Editing a nanobody against terpredoxin

The target was terpredoxin from Pseudomonas: MPRVVFIDEQSGEYAVDAQDGQSLMEVATQNGVPGIVAECGGSCVCATCRIEIEDAWVEIVGEANPDENDLLQSTGEPMTAGTRLSCQVFIDPSMDGLIVRVPLPA

The starting nanobody, numbered sequentially rather than by an antibody scheme, was: EVQLVESGGGLVQAGGSLRLSCVASGIINDSIKMAWYRQPPGNERDWVATIASRFLFYADSVKGRFTVSRDNAKNTLYLQMNSLEPEDTATYYCWDQYYPIWGQGTLVTVSS

A model of the two together, with the target as the first chain:
């Protein structure tokens, strides 16, 4: 089982076990990680779904597809190479040890 | 529409080798994560190998025997399978994270 570390700037680190095929949103909500709230039901148009993949993991996670990038850009907020929607990042065995930052609310 | 087409499957004796190919109709490059999965008859789909940028990952059961690689100029992902065992019998699927999309699969049968 891949282990994921969520770093919430307000409440600290959450190291949790994930199952292959789960989205980061599902992993976070099922384990009580604050700051990732599925208010939009996975539609990914709210700030509570947005995460930052740590630089060392960006290449292993892979790029957001064009639809996800369009949604991220539509908010007008600054993006980095690690900016993703948590509902669109799916866990697989290559991600064991993945570090994800939960950004402060805009 | 982007498609992935696997080829190279077939019947091979234990100890033999095969090379699978997966041709993408869209552009692939180093920033796109791709993987091989396999589904043994009557079982769930299992992860085999992943290529993500410069990183290669393998399931323990295939480590040292299988090699994943890709040729971005040909939009092709490869799986070199050596020292094949009957337990490697499965339909092998190519997966592309970016779109995302699965291929249709190519059957590999390893006889004892």
């Amino acid at each position: 089982m891949p282990r994921v570390v969520f770093i919430d700037e307000q409440s600290g680190e959450y190291a949790v076990d994930a199952q292959d095929g789960q989205s980061l949103m599902e992993v976070a909500t099922q384990n009580g990680v604050p700051g990732i709230v599925a208010e939009c039901g996975g539609s990914c148009v709210c700030a509570t779904c947005r995460i930052e993949i740590e630089d060392a993991w960006v290449e292993i996670v892979g790029e957001a597809n064009p639809d996800e990038n369009d949604l991220l850009q539509s908010t007008g907020e600054p993006m980095t190479a690690g900016t993703r929607l948590s509902c669109q990042v799916f866990i697989d065995p290559s991600m064991d040890g993945l570090i994800v930052r939960v950004p402060l609310p805009a | 529409e982007v498609q992935l087409v696997e080829s190279g499957g077939g019947l091979v004796q234990a100890g033999g080798s095969l090379r699978l190919s997966c041709v993408a109709s869209g552009i692939i490059n180093d920033s796109i994560k791709m993987a091989w999965y396999r589904q043994p008859p009557g079982n769930e789909r299992d992860w085999v190998a992943t290529i993500a940028s410069r990183f290669l990952f393998y399931a323990d059961s295939v480590k040292g025997r299988f090699t994943v690689s890709r040729d971005n100029a040909k939009n092709t992902l490869y799986l070199q399978m050596n020292s094949l065992e009957p337990e490697d019998t499965a339909t092998y699927y190519c997966w592309d994270q970016y779109y995302p999309i699965w291929g249709q699969g190519t059957l590999v049968t390893v006889s004892s």

All structures and binding effects here were computed, not measured, and may be mistaken.

The first round put tyrosine in place of the binder's Phe57, a CDR2 residue that lay against the target's Ile60 and Ser94. The predicted effect was strongly negative. No reliable pose emerged, so contacts could not explain the result, though the added hydroxyl may have been hard to accommodate in this design.

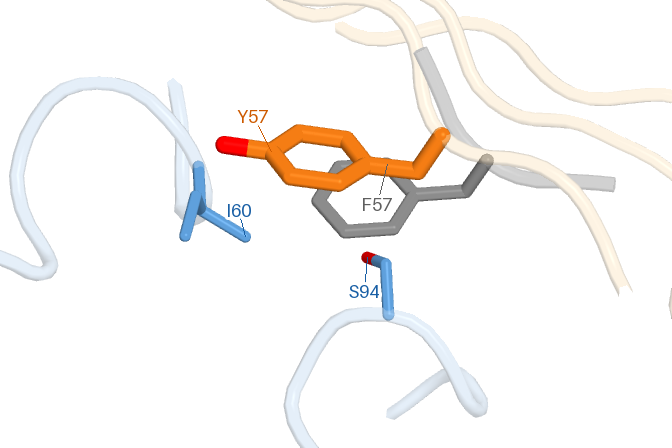
Tyrosine in place of Phe57 near Ile60 and Ser94, with the old side chain gray, the new one orange and target residues blue. The close-ups each come from a single predicted structure, whose polar contacts are dashed; only those that persist from model to model count as bonds in the text.

Round two combined alanine in place of Phe57 with valine in place of Tyr98, which ran from CDR3 along target residues Glu63 to Pro66 and made a backbone hydrogen bond to Asn65. The pair was predicted to be very damaging, and the binder's placement became uncertain. Losing two rings probably removed too much contact surface, but neither edit could be singled out.

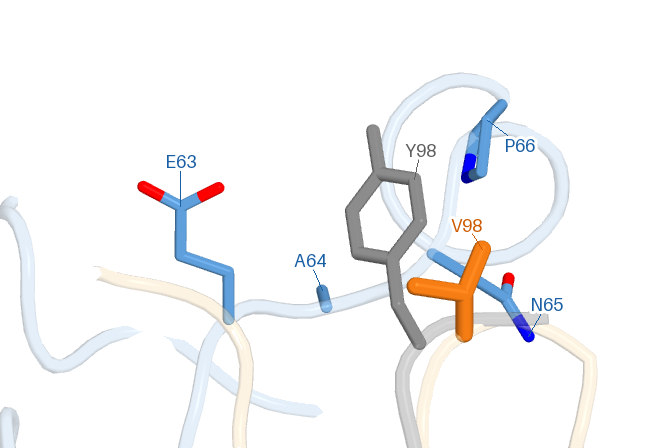
Valine in place of Tyr98, laid onto the earlier pose, with target Glu63, Ala64, Asn65 and Pro66.

Next came threonine in place of Ser31 in CDR1, which touched and hydrogen-bonded to the target's Glu63. This was predicted to be tolerated, with no real gain, so serine stayed. Threonine made the same contacts, suggesting that the hydroxyl mattered and the extra methyl added little.

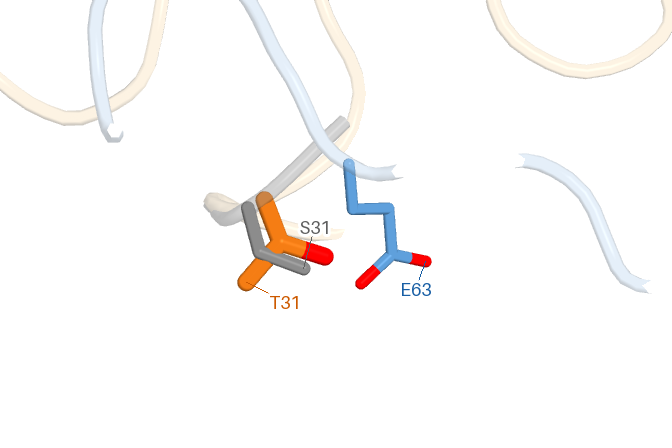
Threonine in place of Ser31, beside target Glu63.

Round four tried tryptophan in place of Phe57, over the target's Ile60 and Ser94, and leucine in place of Tyr99, whose backbone bonded to the target's Asn65. The modelled interface deteriorated sharply. Without a dependable pose, crowding by the larger ring was only a guess, and the leucine could equally have been responsible.

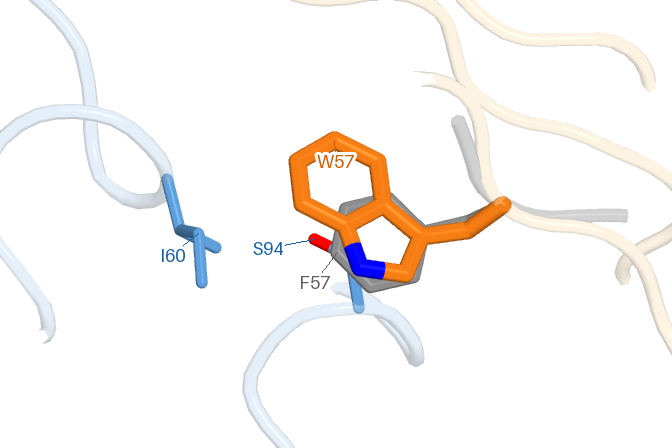
Tryptophan in place of Phe57, with target Ile60 and Ser94.

Round five paired threonine in place of Phe55 with serine in place of Pro100. The phenylalanine had rested on the target's Glu59 and Ile60, while the proline only grazed its Asn65. This variant was expected to be a much weaker binder, and it too lacked a trustworthy pose. Lost hydrophobic cover or a looser CDR3 might have been the cause.

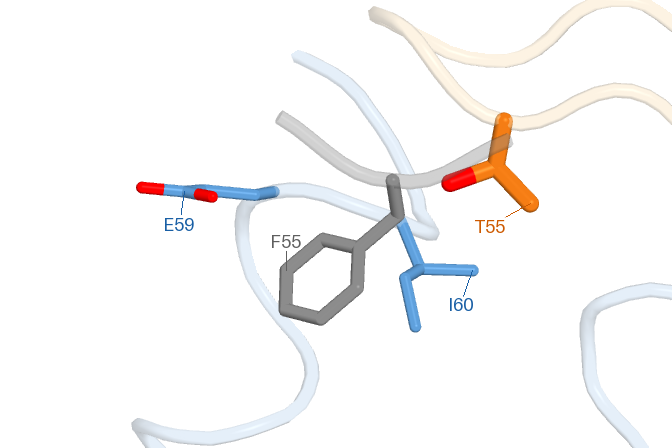
Threonine in place of Phe55, near target Glu59 and Ile60.

Round six tested leucine in place of Phe55 alone, again over the target's Glu59 and Ile60. The edit was expected to hurt. Leucine reached only Ile60, and although the binder's Ser31 gained a backbone bond to Glu63, its Arg54 lost a salt bridge to Glu59. The flat ring may have helped position this part of CDR2.

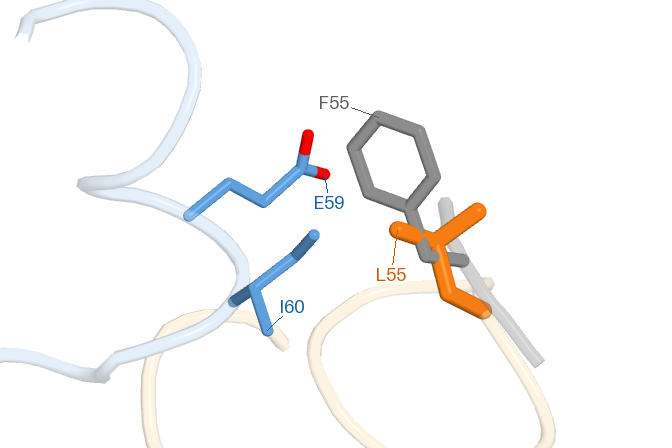
Leucine in place of Phe55, with target Glu59 and Ile60.

With the starting design still the current lead, round seven introduced tyrosine in place of Gln97, a CDR3 residue that touched the target's Gly62 and bonded to the backbone of Glu63. The modelled interface improved, and the edit was carried forward. Tyrosine instead pressed against the target's Asp92 and hydrogen-bonded to it. The binder's Thr50 also gained a bond to Asp92, and Ser31 a backbone bond to Glu63. A carboxylate can accept several hydrogen bonds, and supplying more donors probably made it easier to bury.

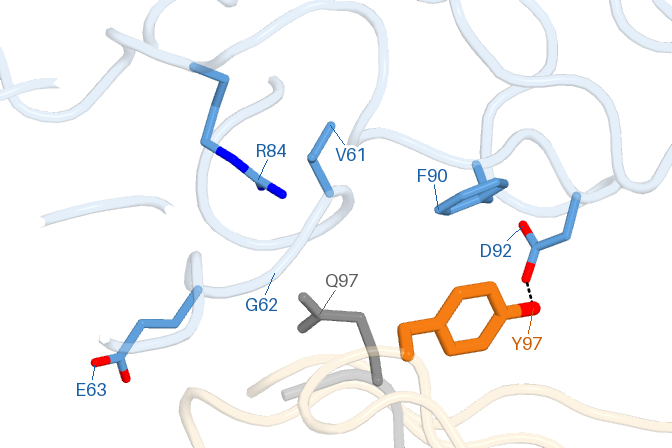
Tyrosine in place of Gln97, among target Val61, Gly62, Glu63, Arg84, Phe90 and Asp92.

Round eight placed valine in place of Tyr97, the new partner of the target's Asp92. Here the predicted effect was heavily negative. Valine scarcely reached the target's Phe90 and Asp92, and the bonds from binder Thr50 to Asp92 and binder Tyr99 to Asn65 disappeared. The position seemed to need tyrosine's reach and hydroxyl.

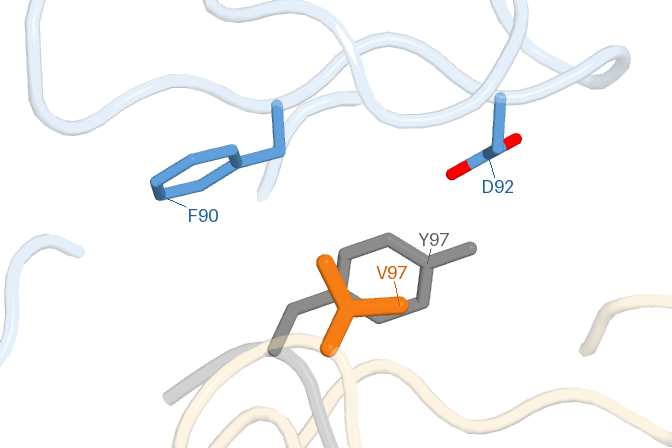
Valine in place of Tyr97, with target Phe90 and Asp92.

Round nine brought serine in place of Ala35, which had no lasting target contact, and tyrosine in place of Phe57, which sat on the target's Ile60 and Ser94. Together they were predicted to be advantageous, and both entered the current lead. Ser35 hydrogen-bonded to the target's Asp92, while Tyr57 touched only Ser94. Another donor for the aspartate was a plausible benefit, but serine was never tested alone. The same tyrosine had fared badly in round one, so its effect apparently depended on the surrounding residues.

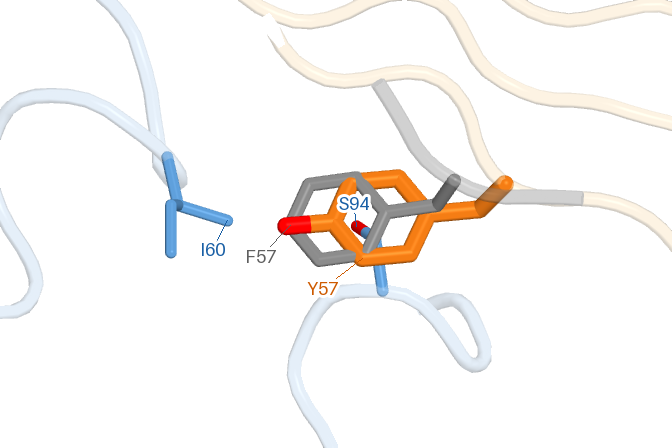
Tyrosine in place of Phe57, beside target Ile60 and Ser94.

Round ten used isoleucine in place of Pro100, which by then lay against the target's Phe90. The result was expected to be a stronger binder and became the current lead. Isoleucine contacted both Phe90 and Gln88 on the target, and this broader packing presumably outweighed the loss of binder Tyr99's backbone bond to Asn65.

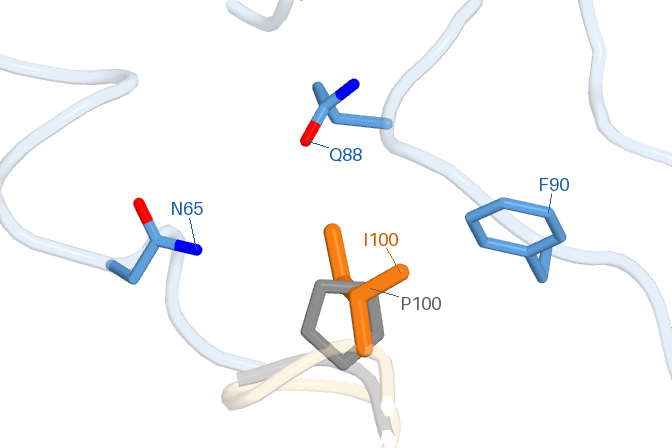
Isoleucine in place of Pro100, with target Asn65, Gln88 and Phe90.

Round eleven tried asparagine in place of Ser35, one of the donors to the target's Asp92. This was predicted to be severely damaging. Asparagine kept the bond, and binder Tyr57 gained contact with Ile60, but binder Thr50 lost its hold on Asp92 and binder Trp95 lost its contact with Phe90. The larger donor probably crowded its neighbors.

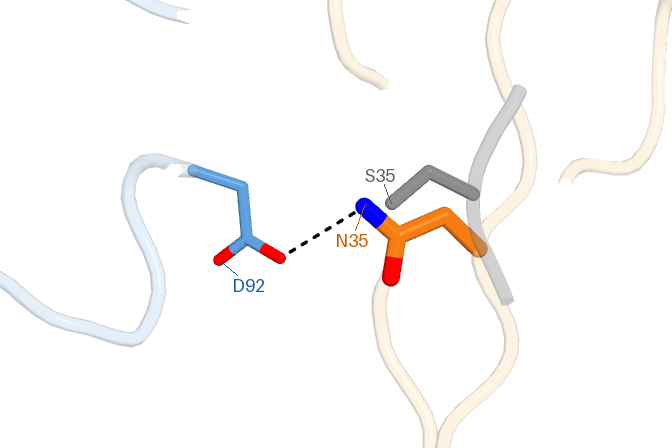
Asparagine in place of Ser35, beside target Asp92.

Round twelve combined tyrosine in place of Ser31, hydrogen-bonded to the target's Glu63, with asparagine in place of Tyr57, which covered the target's Ser94. The modelled interface deteriorated badly. Tyr31 touched Glu63 without bonding, and Asn57 hardly met Ser94. Binder Lys33 lost its bond to Ser94, Ser35 its bond to Asp92, and Thr50 its packing there. Either edit, or both, could have shifted the binder.

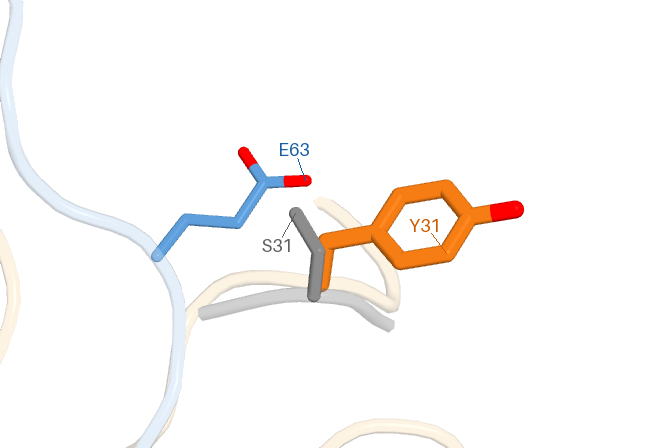
Tyrosine in place of Ser31, with target Glu63.

Round thirteen put phenylalanine in place of Ile100, against the target's Gln88 and Phe90. The predicted effect was negative. The ring kept both contacts, but binder Trp95 came away from Phe90 and binder Thr50 stopped packing on Asp92, suggesting that extra bulk disturbed the nearby fit.

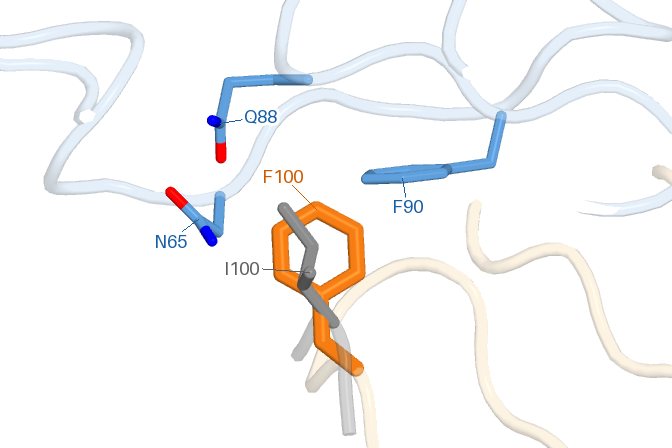
Phenylalanine in place of Ile100, near target Asn65, Gln88 and Phe90.

Round fourteen tested valine in place of Trp95, the CDR3 ring resting on the target's Phe90. That edit was expected to hurt. Valine made no consistent target contact, and binder Thr50 again lost its packing on Asp92. The small side chain was probably unable to span the gap.

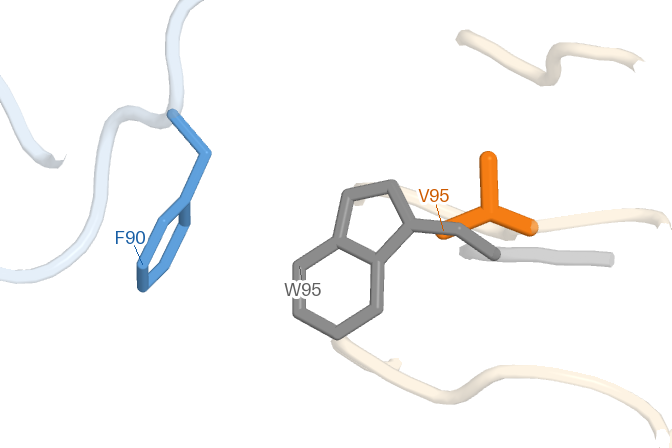
Valine in place of Trp95, with target Phe90.

Round fifteen joined arginine in place of Ser53, which touched and hydrogen-bonded to the target's Glu59, with methionine in place of Phe55, which by then contacted just Ile60. A weaker binder was predicted. Arginine formed a salt bridge with Glu59, but methionine found no stable partner and binder Ser31 lost all contact with Glu63. The new charge pair apparently could not cover those losses, though the two edits' effects were not separable.

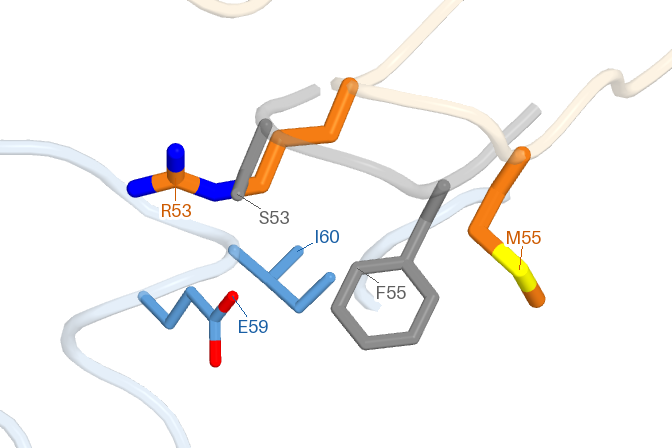
Arginine in place of Ser53 and methionine in place of Phe55, with target Glu59 and Ile60.

Round sixteen tried tyrosine in place of Ser53, the small donor beside the target's Glu59. The modelled interface deteriorated. Tyrosine touched Glu59 without bonding, binder Arg54 lost its salt bridge there, and binder Ser31 lost its backbone bond to Glu63. The ring likely held its hydroxyl too far out and displaced the loop.

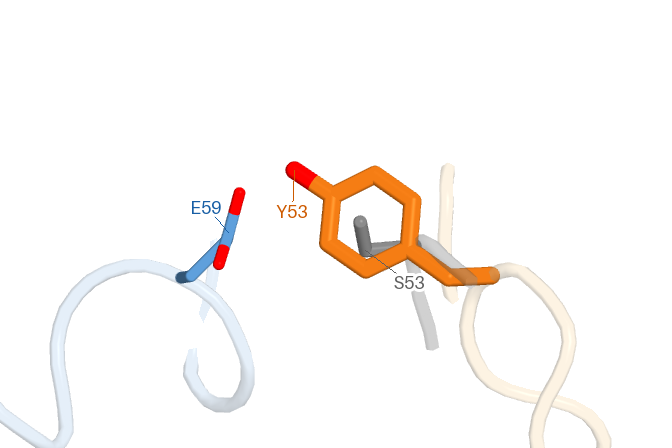
Tyrosine in place of Ser53, beside target Glu59.

The best design overall came from round ten and carried Ser35, Tyr57, Tyr97 and Ile100. It had a confidently modelled interface and was predicted to bind far better than the starting nanobody.

Its sequence was: EVQLVESGGGLVQAGGSLRLSCVASGIINDSIKMSWYRQPPGNERDWVATIASRFLYYADSVKGRFTVSRDNAKNTLYLQMNSLEPEDTATYYCWDYYYIIWGQGTLVTVSS

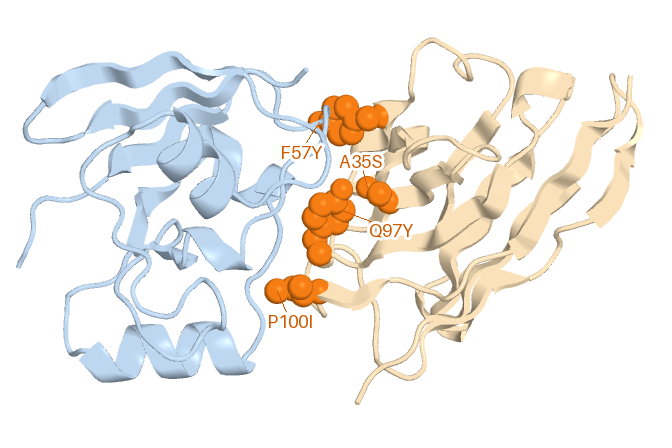
The final complex, with the target pale blue, the binder pale orange and the changed side chains as orange spheres.

The predictions favored surrounding the target's Asp92 with well-fitted partners: a salt bridge from binder Lys33 and hydroxyls from Ser35, Thr50 and Tyr97. At the target's Phe90 they favored hydrophobic packing, with large rings at binder positions 95 and 97 and a branched aliphatic side chain at 100. For the target's Glu59 and Glu63, they preferred small hydroxyl residues at binder positions 53 and 31, with Arg54 supplying a positive charge to Glu59. They also favored keeping binder Phe55 on Ile60 and, less certainly, rings at 57 over Ser94 and at 98 along Glu63 to Pro66. They argued against shrinking these rings or adding bulk at positions 35, 53 and 100, where a larger residue could keep its own contact while costing its neighbors theirs.